The target is a helix-turn-helix transcriptional regulator from Clostridioides. Its binding site combines hydrophobic and charged helical residues with neighbouring loops and both ends of the chain.

Target sequence: MNLDRLKELRESRGYTQQMLSTYINMSTSTYNDKEKGKTSFKIEELEKIAKLLKFTKEEIFELLDLD

The starting design, a helical minibinder of 90 residues: SDREALEEIMRNTRKGLRKAKRIARTATTDAAESAINLFLVWLSGLIAEAEQLVGSGEALRLIQETKEKIEKLLKKVLKREAEEAAAASQ

Here is the predicted structure of the unmutated complex.
């Protein structure tokens, strides 16, 4: 998963790590570890993030490095 | 038109599978797992989209087949993760 792009999309839409971690019901430090690639995102977490940030199909392709 | 939308869904499904296979082989285990999980989320969205279109049977079959292949890739990635964890504990 392209984690640098995830960070860019989150920041460009005005969301802090704390805002996302609260929304997906995890600690901010746990979210930071996932965004840094220390641990993996689960399906349920990615569903919530994609819904909150309203990822387009093109943005999901970028996150999957499908281009 | 519905036909054009279904054709694009099928093209993107095939493209996505090729990329998921590459990611599963080349990325770190955690990055590969996250990407595969995101791809599964994306496929669920494509199913919902295709179900709203007339004549979607072929596209739905391709998406379901692709989902099964991606689930197998996830198992391979998780097996690799377990092997790496076992090696790290030595």
């Amino acid at each position: 998963m392209n984690l640098d792009r995830l960070k860019e999309l989150r920041e460009s839409r005005g969301y802090t790590q704390q805002m996302l971690s609260t929304y997906i019901n995890m600690s901010t430090s746990t979210y930071n570890d996932k965004e840094k690639g220390k641990t993996s995102f689960k399906i349920e977490e990615l569903e919530k993030i994609a819904k909150l940030l309203k990822f387009t199909k093109e943005e999901i392709f970028e996150l999957l490095d499908l281009d | 038109s519905d036909r054009e939308a279904l054709e694009e869904i099928m093209r993107n499904t095939r493209k996505g599978l090729r990329k998921a296979k590459r990611i599963a082989r080349t990325a770190t285990t955690d990055a590969a797992e996250s990407a595969i999980n995101l791809f599964l989320v994306w496929l669920s969205g494509l199913i919902a989209e295709a179900e709203q279109l007339v004549g979607s049977g072929e596209a739905l079959r391709l998406i379901q087949e692709t989902k099964e292949k991606i689930e197998k890739l996830l198992k391979k990635v998780l097996k690799r993760e377990a092997e790496e964890a076992a090696a790290a504990s030595q």

The target's helices contribute I43, L46, E47, A50, K57, I60, F61, L63 and L64, and its loops add M1, K38 through K42, F55, T56, D65 and L66. All structures and binding outcomes here are computed, not measured. Each mutant is compared with the template, the best design so far, and every mutation is in the binder.

What happens when K19W/E33Y replaces two charged residues with aromatic ones?

Result: The mutant ranks worse. In the template, binder K19 on helix 1 rests against target D65, and binder E33 on helix 2 hydrogen-bonds to target S40. The mutant cannot be placed reliably on the target. Losing these polar side chains may matter, but neither mutation can be singled out.

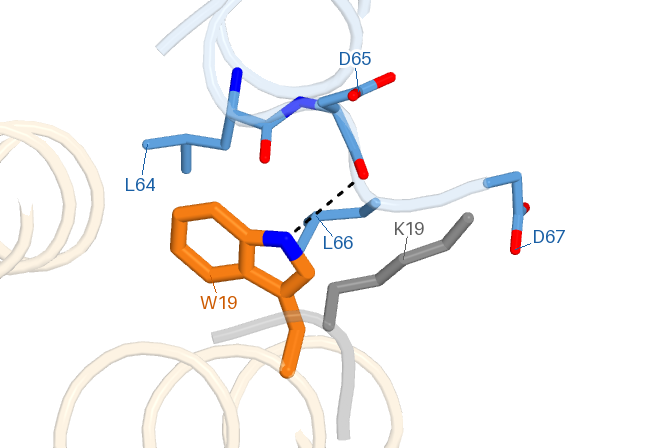
K19W is shown near target L64, D65, L66 and D67, with the old side chain gray, the new one orange and target residues blue. Throughout, dashed lines are the polar contacts of just the one model drawn; the description keeps to bonds found in a majority of the models.

How does N12W/A35F, which enlarges a residue on each of the first two helices, fare?

Result: Computed binding goes up sharply, and this becomes the template. Binder N12 has no steady partner, whereas W12 lies against target F61. Binder A35 touches target M1, while F35 reaches target L64 and L66. Both rings plausibly cover hydrophobic surface, though this mutant cannot divide the credit. Binder K19 also gains a hydrogen bond to the backbone of target L64.

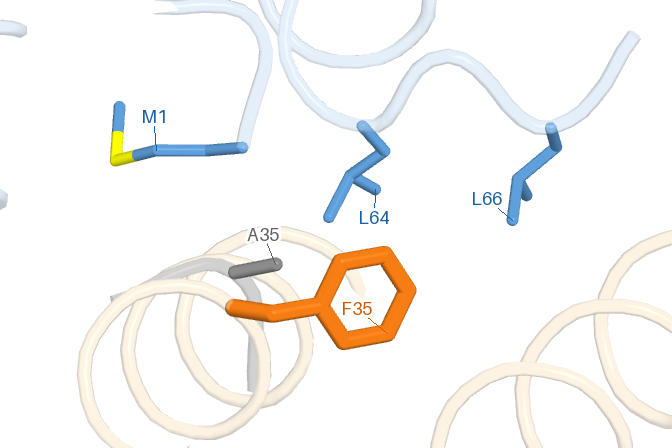
A35F is shown with target M1, L64 and L66.

Does exchanging one aromatic for another on helix 2, W42Y, matter?

Result: The mutation is predicted to be advantageous and is kept. The tryptophan contacts target I60, L64 and L66. Tyrosine retains I60 and L64, leaves L66 and adds target K57 and F61, suggesting that the smaller ring fits better along this target helix.

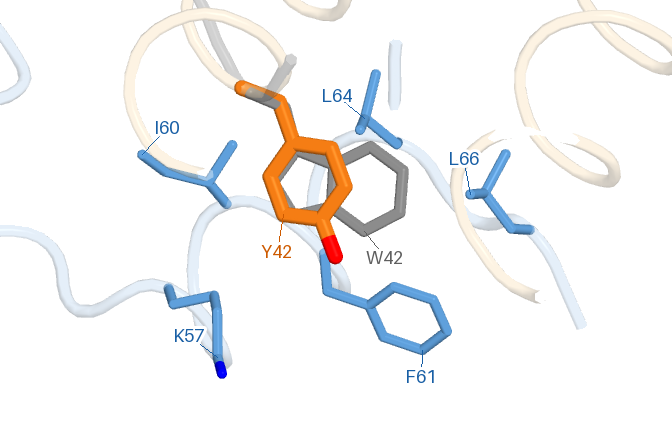
W42Y is shown with target K57, I60, F61, L64 and L66.

What does L38V do in the middle of helix 2?

Result: Predicted affinity decreases, so leucine stays. Binder L38 sits among target M1, I60, L63 and L64. The shorter valine picks up target L46 but loses I60 and L63, and the salt bridge from binder K19 to target D65 disappears. Reduced reach may be the cost in this template.

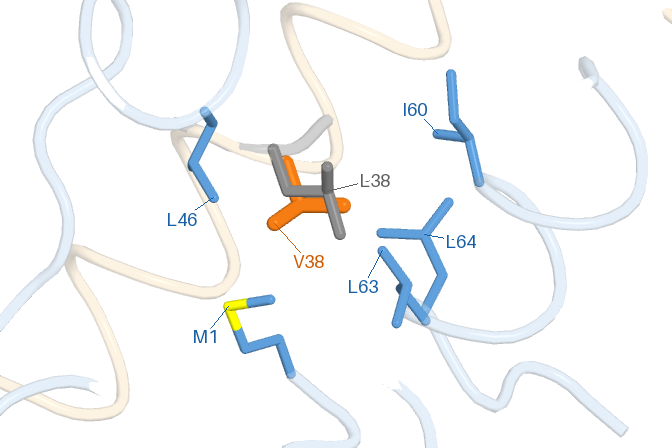
L38V is shown with target M1, L46, I60, L63 and L64.

What if K15L removes a charge from helix 1?

Result: The ranking is about the same, and the template stands. The lysine lies against target D67, while leucine only grazes target L66. Neither contact with the target's tail seems to count for much.

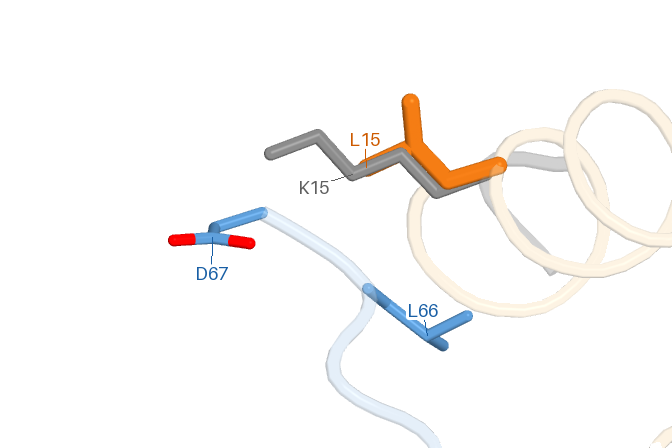
K15L is shown with target L66 and D67.

What follows when G45Y puts a large side chain where helix 2 has none?

Result: The mutant is superior by the score and is carried forward. Glycine makes no lasting contact, but tyrosine lies against target T56, K57 and I60 and hydrogen-bonds to the backbone of target F55. Binder L46 now meets target K57 too. Tyrosine probably suits this spot by offering both a ring for the side chains and a hydroxyl for the loop backbone.

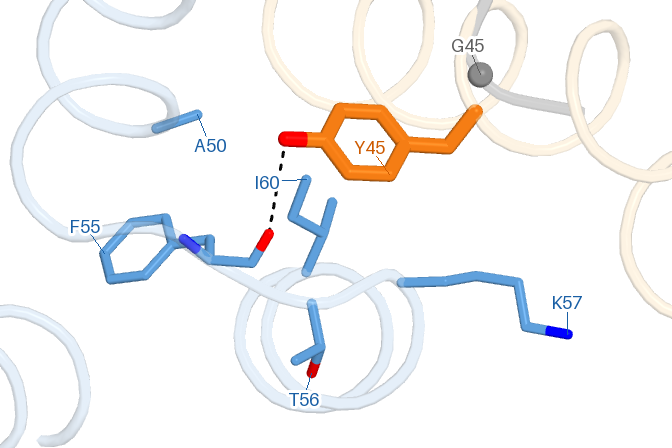
G45Y is shown with target A50, F55, T56, K57 and I60.

How does W12L/S56G compare?

Result: Computed binding holds level, and neither mutation is kept. Binder L12 still touches target F61 but lacks the tryptophan's contact with target D67. Binder position 56, on helix 3, has no steady partner either way. A large ring at position 12 appears dispensable.

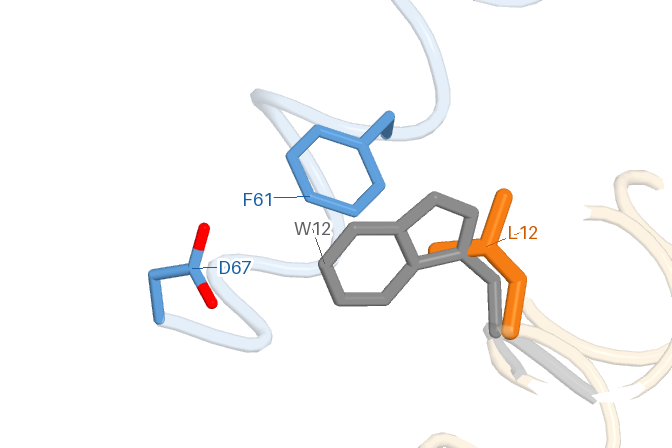
W12L is shown with target F61 and D67.

What is the effect of shrinking two helix 2 phenylalanines with F35A/F39V?

Result: The pair is predicted to be severely damaging and is dropped. Binder A35 touches target M1 instead of L64 and L66, while binder V39 still reaches target L64. Binder K19 also loses its hydrogen bonds to the backbone of target L64 and D65. The contacts point toward position 35, although position 39 may share the blame.

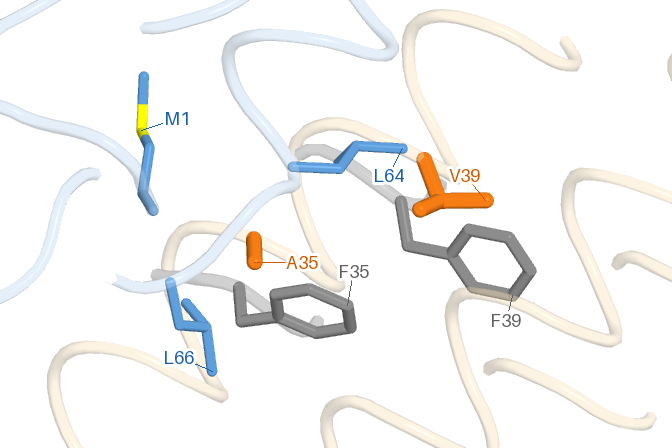
F35A/F39V is shown with target M1, L64 and L66.

How does L38V behave now that the template carries Y45?

Result: This time it is predicted to be tolerated, with no gain, so L38 remains. Valine again loses target I60 and L63 while touching M1, L46 and L64. Perhaps binder Y45, which also covers target I60, makes the loss less important.

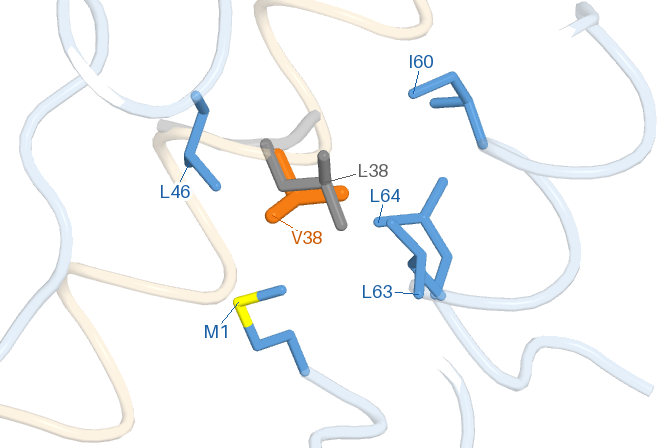
L38V is shown among target M1, L46, I60, L63 and L64.

What about V41M/E49H, both on helix 2?

Result: The mutant is inferior by the score and is set aside. Binder V41 only brushes the target, whereas methionine settles against target I43, L46, E47 and A50. However, histidine gives up the salt bridge from binder E49 to target K57, and binder L38, L40 and Y42 lose touch with target L46, I43 and L64, respectively. The missing charge pair, crowding by methionine, or both could be responsible.

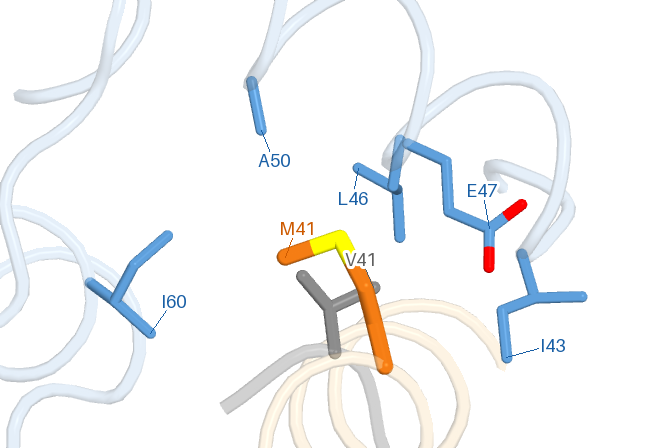
V41M is shown with target I43, L46, E47, A50 and I60.

What happens when F35M swaps the ring for a flexible hydrophobic chain?

Result: Predicted affinity decreases steeply, and F35 stays. Methionine keeps target L64 but misses L66, while binder Y45 loses target T56 and binder L46 loses target K57. This mutation isolates position 35. Hydrophobicity alone seems insufficient there, and the broad ring probably matters because it spans target L64 and L66.

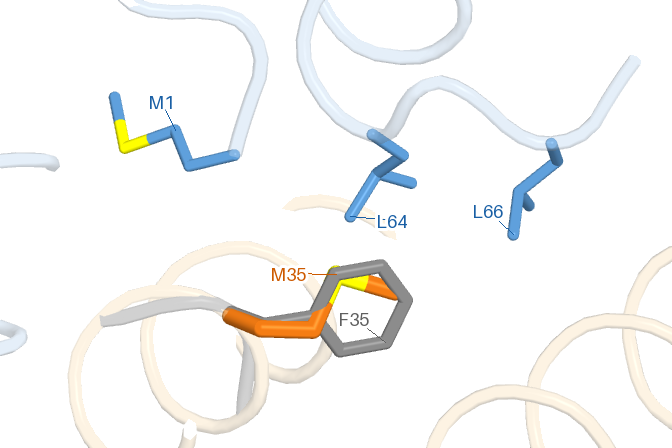
F35M is shown with target M1, L64 and L66.

Where does S34A/E49K, removing a hydroxyl and reversing a charge, leave the design?

Result: It ranks far worse and is discarded. In the template, binder S34 touches target M1 and hydrogen-bonds to the backbone of target F41, while binder E49 pairs with target K57. No dependable bound arrangement emerges for the mutant. Repulsion between binder K49 and target K57 is plausible, but its effect cannot be separated from the loss of serine.

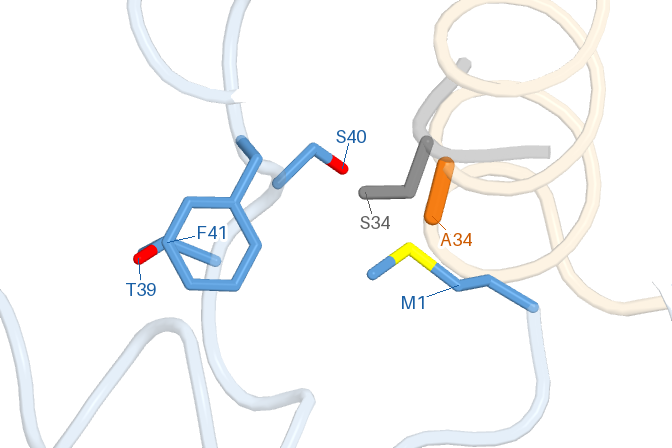
S34A is shown with target M1, T39, S40 and F41.

And what does S34T do alone?

Result: Predicted affinity is essentially unchanged, and the template keeps serine. Threonine preserves the contact with target M1 and the hydrogen bond to the backbone of target F41, and also leans against F41. There appears to be room for its extra methyl group, but little reward.

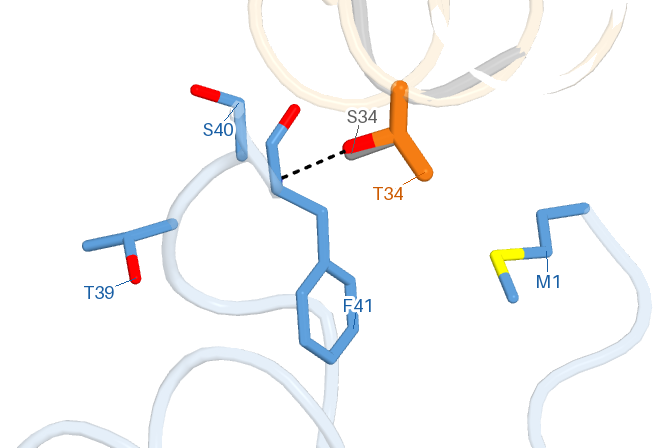
S34T is shown with target M1, T39, S40 and F41.

What comes of W12N/E81K, which restores asparagine on helix 1 and reverses a charge on helix 3?

Result: Computed binding goes up, making this the template. Binder N12 touches target F61 but loses target D67. Binder E81 has no steady contact, whereas K81 hydrogen-bonds to target S40, despite lying near the like charge of target K42. That bond may explain the gain, though neither mutation is tested alone.

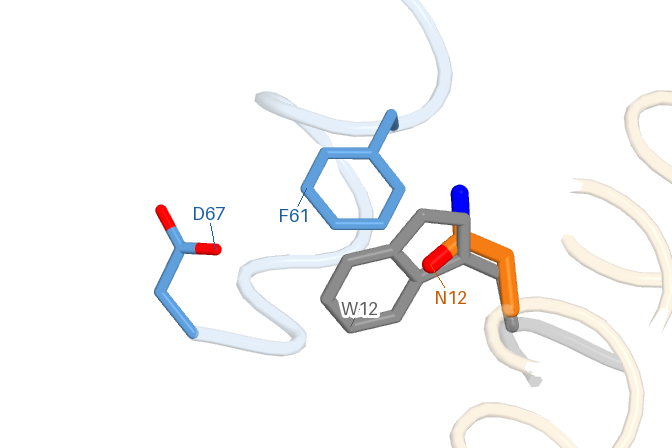
W12N is shown with target F61 and D67.

Does N12D/L40Y shift the ranking?

Result: The mutant is level by the score and is not adopted. Binder D12 meets target F61 as asparagine does, and binder Y40 on helix 2 meets target I43 as leucine does. Both positions seem able to keep their partners with different chemistry.

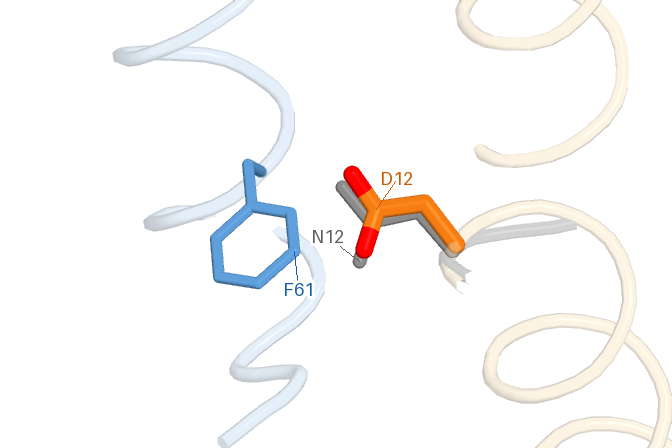
N12D is shown with target F61.

What happens when L38E replaces the leucine with an acidic residue?

Result: The mutation is predicted to be tolerated, ranking about the same, and the template stands. Glutamate keeps target M1, I60, L63 and L64 but loses L46. Binder K19 loses its salt bridge to target D65, and binder Y45 its hydrogen bond to target F55. A charge among hydrophobic residues is usually costly, and the contacts do not explain why it passes here.

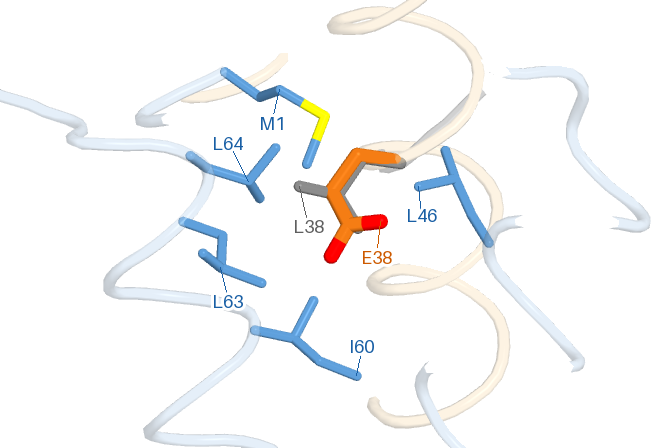
L38E is shown with target M1, L46, I60, L63 and L64.

The best design overall carries A35F/W42Y/G45Y/E81K, with position 12 back at its original asparagine. It ranks far better than the start, and its interface is predicted with confidence.

Final sequence: SDREALEEIMRNTRKGLRKAKRIARTATTDAAESFINLFLVYLSYLIAEAEQLVGSGEALRLIQETKEKIEKLLKKVLKRKAEEAAAASQ

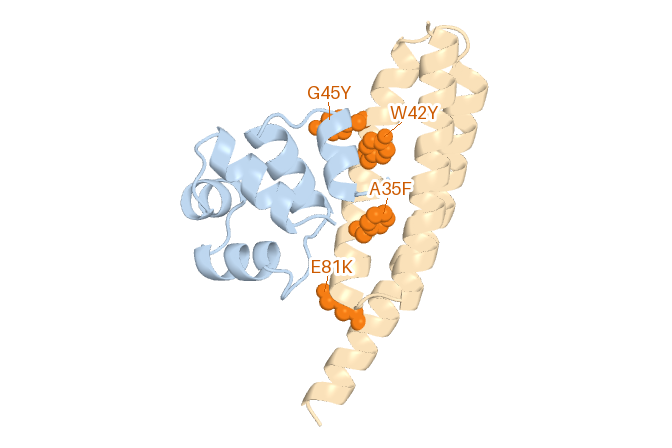
The whole final complex is shown with the target pale blue, the binder pale orange and the side chains that differ from the start as orange spheres.

What, then, does this target want from a binder? The predictions favor an interface carried by helix 2, with aromatic rings along the target's last helix and adjoining loops. The clearest cases are binder F35 across target L64 and L66, binder Y42 against target K57, I60, F61 and L64, and binder Y45 reaching the backbone of target F55.

Around these rings, the favored design has polar partners: binder serine or threonine at 34 for the backbone of target F41, binder E49 for target K57, binder K19 for target D65, and binder E33 and K81 for target S40. Their importance is less certain, since it rests mostly on paired mutations. Binder positions 12, 15 and 40 accept the alternatives tried, and nothing tried at 38 outranks leucine.

The predictions argue against giving up the ring at 35 and, depending on the template, against valine at 38. More tentatively, they disfavor removing the acid at 49 or the hydroxyl at 34, or replacing both K19 and E33 with aromatics.